Our target was NADH dehydrogenase [ubiquinone] 1 alpha subcomplex assembly factor 3: MAREGQTMIGQGMQLNEVTFSEARPVDGYGPGFFRVGGVLHNGALLVTATRLSSWGGYEDSASLIALVGTVDVVFIGTGSEIAHIPTALRQKLEEAGLGVEVMNSPAACRTYNVLLSEGRRIALAVLPV

We began with this 63-residue minibinder: NAALESFLRLRRRLKLSERTQAVLLYALEVSDEDDGFYGFIRNIDDAKLRAFYEAFRKRYGIR

Predicted structure:
Amino acid sequence: MAREGQTMIGQGMQLNEVTFSEARPVDGYGPGFFRVGGVLHNGALLVTATRLSSWGGYEDSASLIALVGTVDVVFIGTGSEIAHIPTALRQKLEEAGLGVEVMNSPAACRTYNVLLSEGRRIALAVLPV
Amino acid sequence: NAALESFLRLRRRLKLSERTQAVLLYALEVSDEDDGFYGFIRNIDDAKLRAFYEAFRKRYGIR
Repeated sequence: MAREGQTMIGQGMQLNEVTFSEARPVDGYGPGFFRVGGVLHNGALLVTATRLSSWGGYEDSASLIALVGTVDVVFIGTGSEIAHIPTALRQKLEEAGLGVEVMNSPAACRTYNVLLSEGRRIALAVLPV
Repeated sequence: NAALESFLRLRRRLKLSERTQAVLLYALEVSDEDDGFYGFIRNIDDAKLRAFYEAFRKRYGIR
């Protein structure tokens, strides 16, 4: 369920964006959704140690580029099965200096959680299964 | 092998501890059966993790 009325986050409450005081793992997923830090979110997500928002998928390179300088690697989860991402998307991210790792969404979430628990600067851009 | 290549890229870029390398490699290799995913990562026995990591390194010649 979406939260309402919370104002303790640095930019105030945003319906499509959540700010974390502590990093939250992906602790579940299913058709069309993910559970992050115990909270269900529908659709594609962009997650970092400090933030969660909707992700516009492969056409939304802008929100990934905005991470340059704040994360070192972006994990792209391609849904239930691994798939190629657009070459232009990968090239844009790599040319900006981001590491790019592509895998199916369950694997992306597992890998993200491992590296998040080690305090690494990483992001997860993930399509639902 | 895509999982091996991903592991090596991540290891090079992120300067990971030996334990983190082992957990990462395991996460890249296993298929996710469902809700066990998160609990698995938290509860893996260190001995099993070490045995898996050493077997993988031997299989692929990783130093």

The target's site offered a hydrophobic patch, including V73, F75, M103, V114 and L115, along with charged E101, R110, E118 and R120. The binder covered it with two helices, and the loop after them reached the target strand bearing D27 and Y29. Nothing here was measured; structures and outcomes alike were computed. Each mutant was made from the best design so far, the incumbent, and compared with it.

## Mutant 1: S6N+L10K+R13T

In the binder's first helix, S6 hydrogen-bonded to target E101, L10 lay against V73, F75 and E101, and R13 met D72, V73 and G99. Binding-wise, the mutant was predicted to be severely impaired. It could not be placed reliably. Burying lysine's charge was a plausible cause, though these edits were not separated.

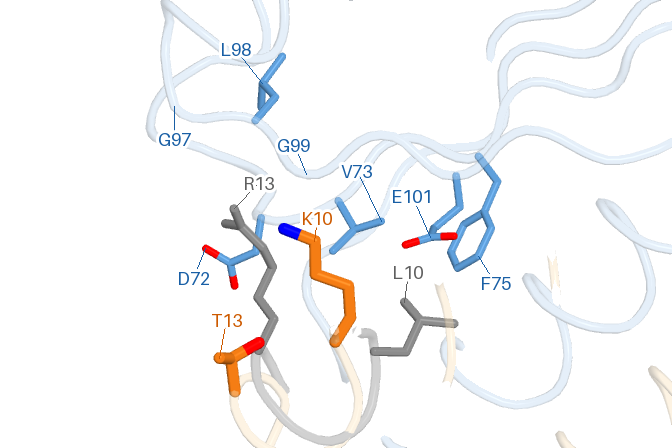
L10K and R13T laid onto the earlier pose, with old side chains gray, new ones orange and target residues, including V73, F75 and E101, blue. In every panel, a dashed line is a polar contact in that particular model; the text follows the consensus of the predictions, so the two can differ.

## Mutant 2: V30R+F37Y

In the binder's loop, V30's backbone hydrogen-bonded to target R110, while F37 touched C109 and R110. In this mutant, the predicted hold on the target was essentially unchanged, so the incumbent stayed. Arginine kept the backbone bond, and tyrosine also reached target Y29 and P106, without evident benefit.

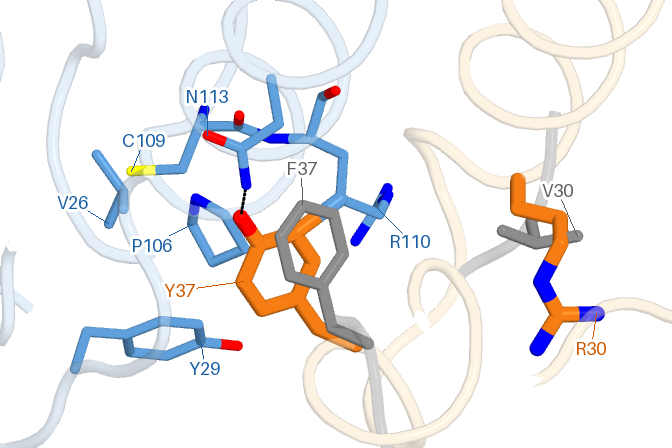
F37Y and V30R near target Y29, P106, C109 and R110.

## Mutant 3: L10M

Back in the first helix, L10 rested on target V73, F75 and E101. Against the incumbent, L10M likely lost on predicted binding. Methionine traded target V73 for T111, and binder R13 and Y38 let go of target D72 and D27, respectively. Leucine's branched shape apparently mattered beyond its hydrophobicity.

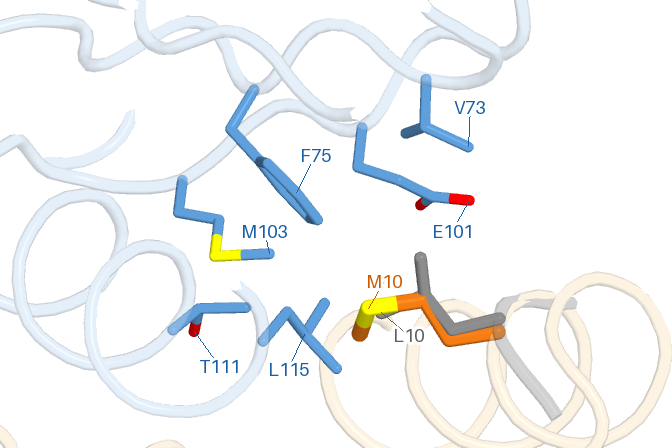
L10M among target V73, F75, E101 and T111.

## Mutant 4: L14F+V30A

First-helix L14 touched target V73 and L115, its backbone bonding to R120; loop residue V30 bonded likewise to R110. Together, these edits increased the binder's computed affinity and were carried forward.

Phenylalanine lost that backbone bond but spread across target V73, L115, R120 and I122, while binder L10 and R13 shed some contacts. Alanine kept its bond and nestled against R110. The ring may have filled the hydrophobic patch better, but neither edit was tested alone.

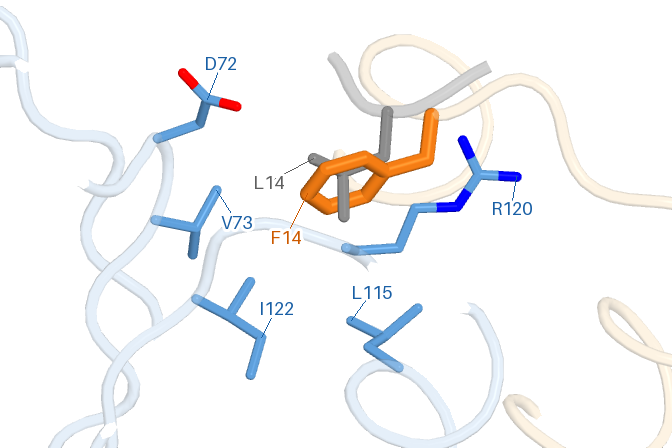
L14F against target V73, L115, R120 and I122.

## Mutant 5: R13S+D32V+F37W

By now, first-helix R13 touched target V73, and loop residues D32 and F37 touched P106 and R110, respectively. As for this trio, it was predicted to bind more loosely. Serine and valine made no lasting contact, tryptophan reached nothing new, and binder S6 lost its bond to target E101. Those uncompensated losses probably added up.

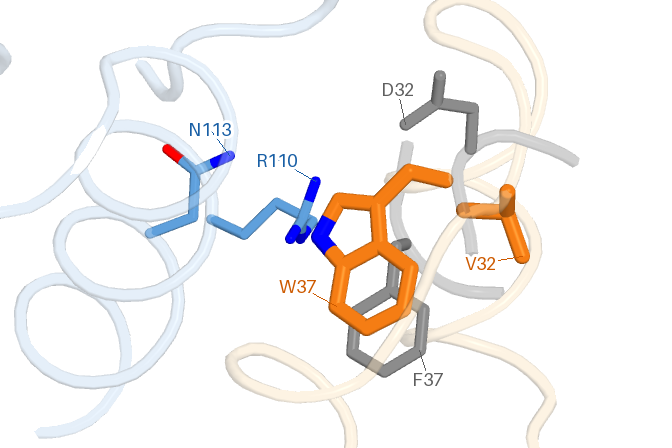
D32V and F37W near target R110 and N113, with the old binder laid onto the new pose.

## Mutant 6: L10G+K15E+V23S

First-helix L10 met target F75 and E101; K15, between the helices, bonded through its backbone to R120; and second-helix V23 touched V114. The combination amounted to a major downgrade in predicted binding. No trustworthy arrangement emerged. Stripping hydrophobic side chains from both helices could have explained that, as could glycine loosening a helix.

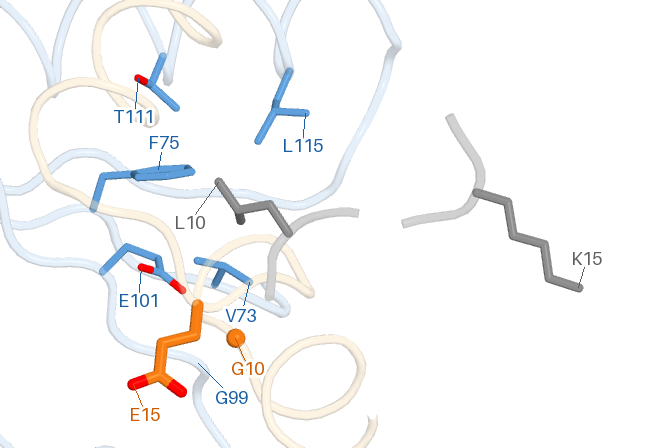
L10G and K15E laid onto the earlier pose, near target V73, F75, E101 and L115.

## Mutant 7: F37P

In the incumbent's loop, F37 touched only target R110. In binding terms, F37P was a predicted improvement, and it became the incumbent.

Proline lay along target V26, D27, G28 and Y29, touched C109, and hydrogen-bonded through its backbone to N113. Binder E33 gained a salt bridge to target R110 and F40 leaned on that arginine, although L24 and D32 lost contacts. Proline restricts the backbone, and perhaps it set the loop in a shape matching the strand.

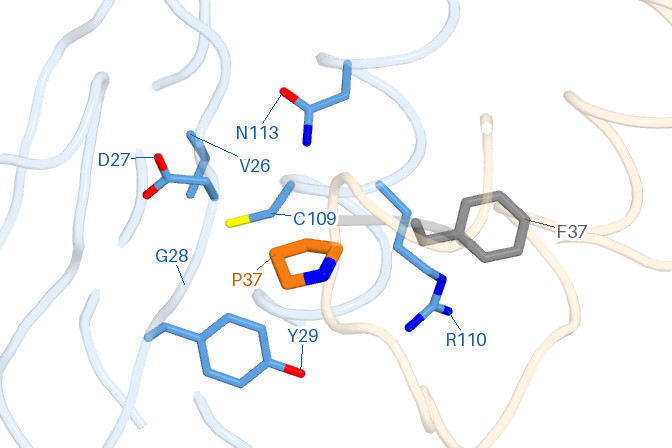
F37P beside target V26 through Y29, C109 and N113.

## Mutant 8: S31P

In the same loop, S31 had no regular partner. With S31P, the binder's modelled grip was about the same, and the edit was dropped. Proline only grazed target R110, while binder E33 lost its salt bridge there. Any benefit from stiffening seemed to depend on position.

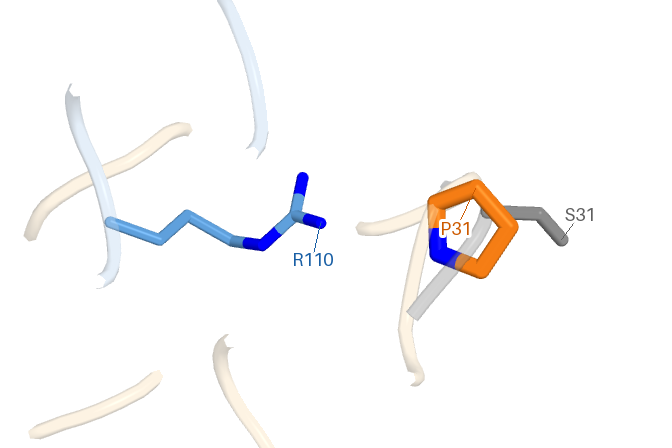
S31P beside target R110.

## Mutant 9: R9M+L16E+L28F

First-helix R9 formed a salt bridge with target E101, connecting residue L16 touched L115, and second-helix L28 touched M103. Against the incumbent, this mutant was predicted to lose heavily on binding. Its position was uncertain, leaving us only suspects: a deleted charge pair, an acid beside a hydrophobic surface, and a crowding ring.

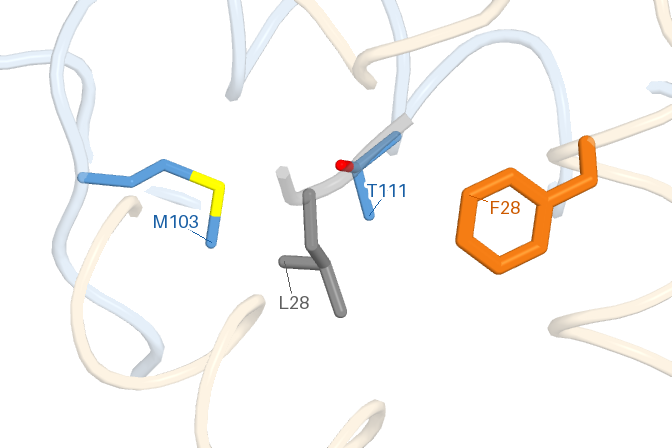
L28F laid onto the earlier pose, near target M103 and T111.

## Mutant 10: S6T+D35R+G36D

First-helix S6 hydrogen-bonded to target E101, whereas loop residues D35 and G36 had no stable contacts. These edits raised the binder's expected affinity, and all were kept.

R35 lay against target Y29 and paired with it backbone to backbone. T6 merely brushed target E101 and M103, and D36 brushed target D27. The backbones of binder S31 and D32 gained bonds to target R110 and Y29, respectively, while E33 left R110. A better-seated loop seemed the likely reason, though no single edit could claim it.

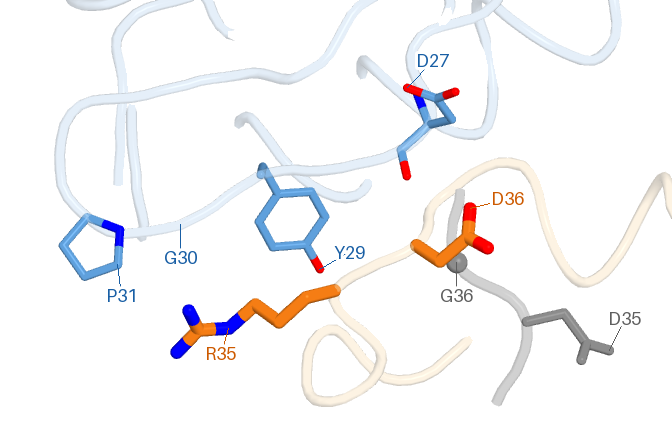
D35R and G36D near target D27 and Y29, with the old binder laid onto the new pose.

## Mutant 11: T20Y

On the second helix, T20 touched and hydrogen-bonded to target E118. As for T20Y, the prediction was looser binding. Tyrosine reached target V114, S117 and E118 and bonded to S117's backbone, but gave up the E118 bond. The small hydroxyl side chain apparently suited this spot better, despite its shorter reach.

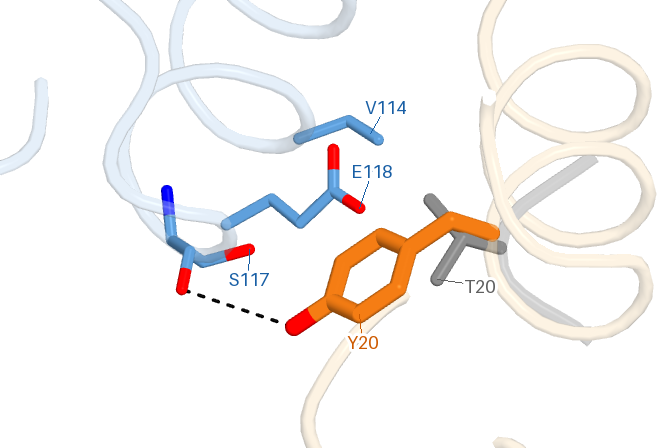
T20Y against target V114, S117 and E118.

## Mutant 12: R13I+L16R+A27S

First-helix R13 touched target V73, connecting residue L16 touched L115, and second-helix A27 sat against R110, bonding through its backbone. This set counted as a steep downgrade in computed binding. No dependable placement was found. As with L16E, a charge replacing leucine may have hurt, but both came with other edits.

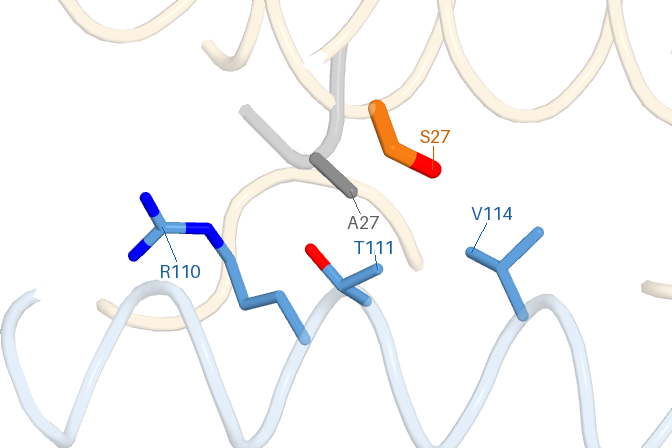
A27S near target R110, T111 and V114.

## Mutant 13: F40A

Loop residue F40 leaned on target R110 and V114. Binding-wise, F40A was predicted to change little, and the incumbent stood. Alanine scarcely reached R110, and binder Y38 lost target N113. Gains along the first helix, including a salt bridge from R13 to target E101, may have compensated.

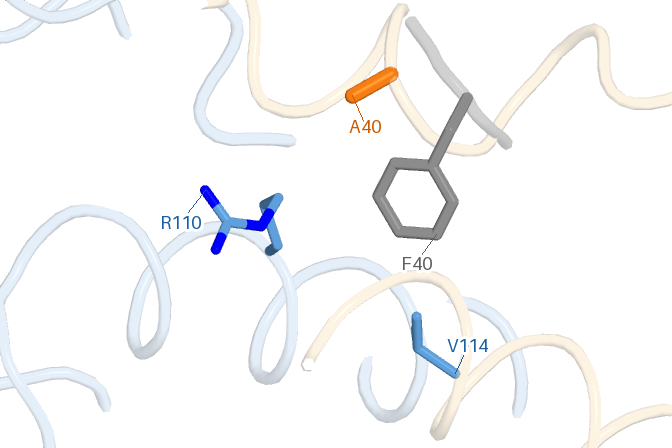
F40A beside target R110 and V114.

## Mutant 14: A2P

At the start of the first helix, A2 had no persistent target contact. With proline there, the predicted hold was much the same, so alanine stayed. Proline found no partner either, and was presumably tolerated because a helix's first turn accommodates it readily.

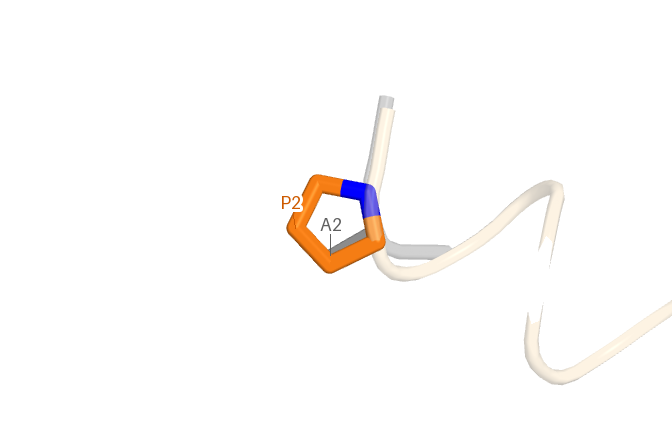
A2P, with no target residue close enough to draw.

## Mutant 15: R19Y

Second-helix R19 also lacked a steady partner on the target. Against the incumbent, R19Y lost badly on predicted binding. Tyrosine stayed clear of the target too, yet binder S31 and D34 lost their backbone bonds to target R110 and Y29, respectively. Local contacts did not explain this distant effect.

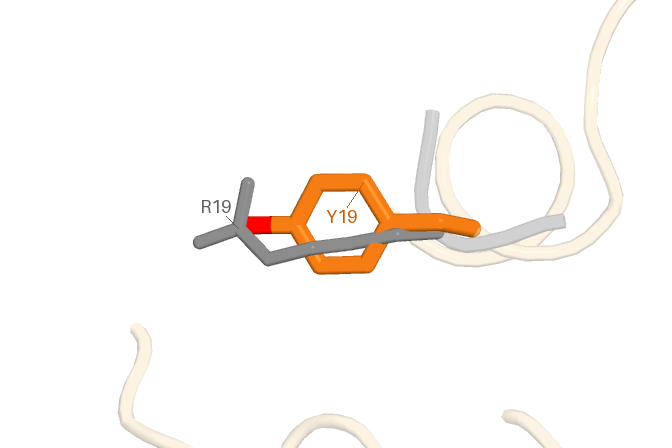
R19Y, with no target residue within drawing range.

## Mutant 16: F14L+A30R+R35D

First-helix F14 spanned target V73, L115, R120 and I122. In the loop, A30 held target R110, and R35 paired with target Y29. These edits lowered the binder's modelled affinity.

Leucine reached only V73 and L115, R30 brought positive charge near R110, and D35 lost the backbone pairing. Binder S31 and D32 lost backbone bonds too. Since arginine at 30 had appeared in an earlier tie, the two reversions seemed likelier culprits.

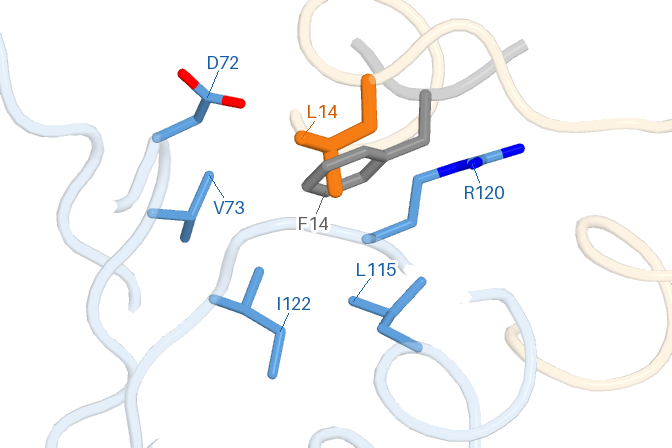
F14L near target V73, L115, R120 and I122.

## Mutant 17: D32H

Loop residue D32 now formed a salt bridge with target R110, hydrogen-bonded to N104, touched P106 and bonded through its backbone to target Y29. With histidine instead, the binder was expected to attach more loosely. The Y29 and P106 contacts survived, but the salt bridge and N104 bond vanished, suggesting that the carboxylate mattered.

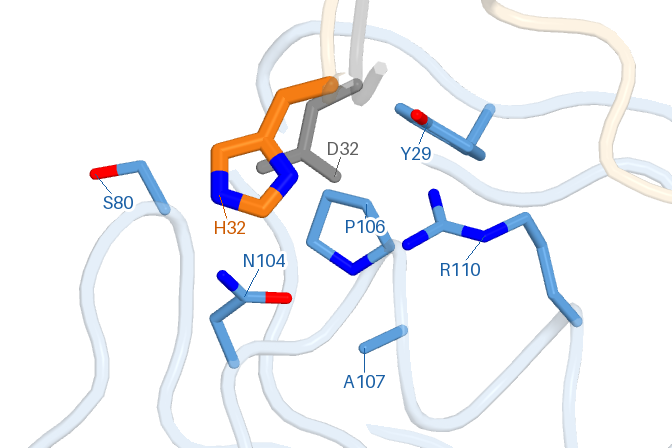
D32H among target Y29, N104, P106 and R110.

## Mutant 18: A27L+S31D+R42W

Second-helix A27 and loop residue S31 bonded through their backbones to target R110; further along the loop, R42 skimmed target D27. This combination was a large downgrade in predicted binding. Leucine touched target R110 and V114 without the bond, while D31 and W42 held nothing. Binder A30 also lost R110, though D32 gained a backbone bond to it. Bulk at 27 may have displaced the loop, but that edit was never isolated.

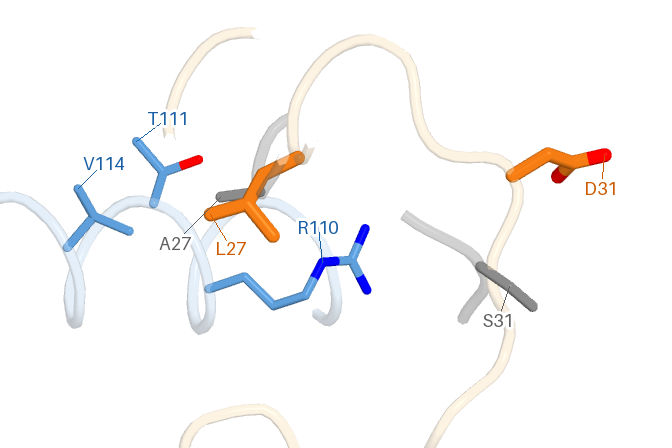
A27L and S31D near target R110, T111 and V114.

## What the predictions favored

Mutant 10 was the overall best, carrying S6T+L14F+V30A+D35R+G36D+F37P. Its interface was confidently modelled, and it was predicted to bind far better than the start.

Its sequence was: NAALETFLRLRRRFKLSERTQAVLLYALEASDEDRDPYGFIRNIDDAKLRAFYEAFRKRYGIR

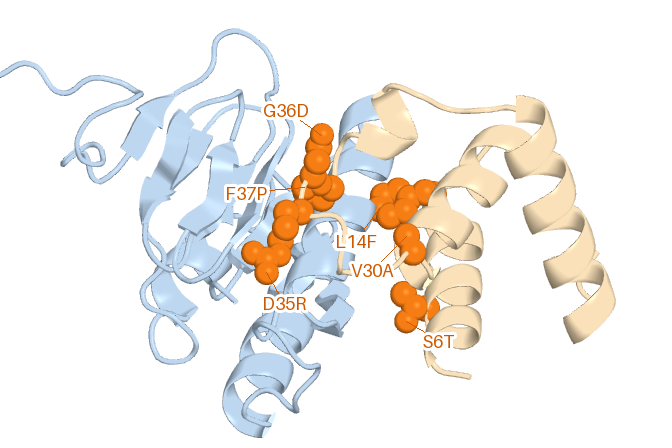
The final complex, with the target pale blue, the binder pale orange and side chains that differ from the start as orange spheres.

So what did this target want? Over its hydrophobic patch, the predictions favored fitted nonpolar side chains on the binder: leucine at 10 and, judging from combined edits, phenylalanine at 14, supported by L16, V23 and L28. At the edges, binder R9 paired with target E101, and threonine at 20 suited target E118.

Toward the loop, they favored proline at binder position 37 against the target strand, aspartate at 32 facing target R110 and N104, and backbone hydrogen bonds to target Y29 and R110. Binder A27, A30 and R35 accompanied that arrangement, though their individual contributions remained unresolved.

The predictions argued against methionine at binder position 10, histidine at 32 and tyrosine at 19 or 20. Less directly, they warned against charges at 10 or 16, glycine at 10 and bulk at 27. Touching more of the target did not always help, and a residue that touched none of it was not always safe to change.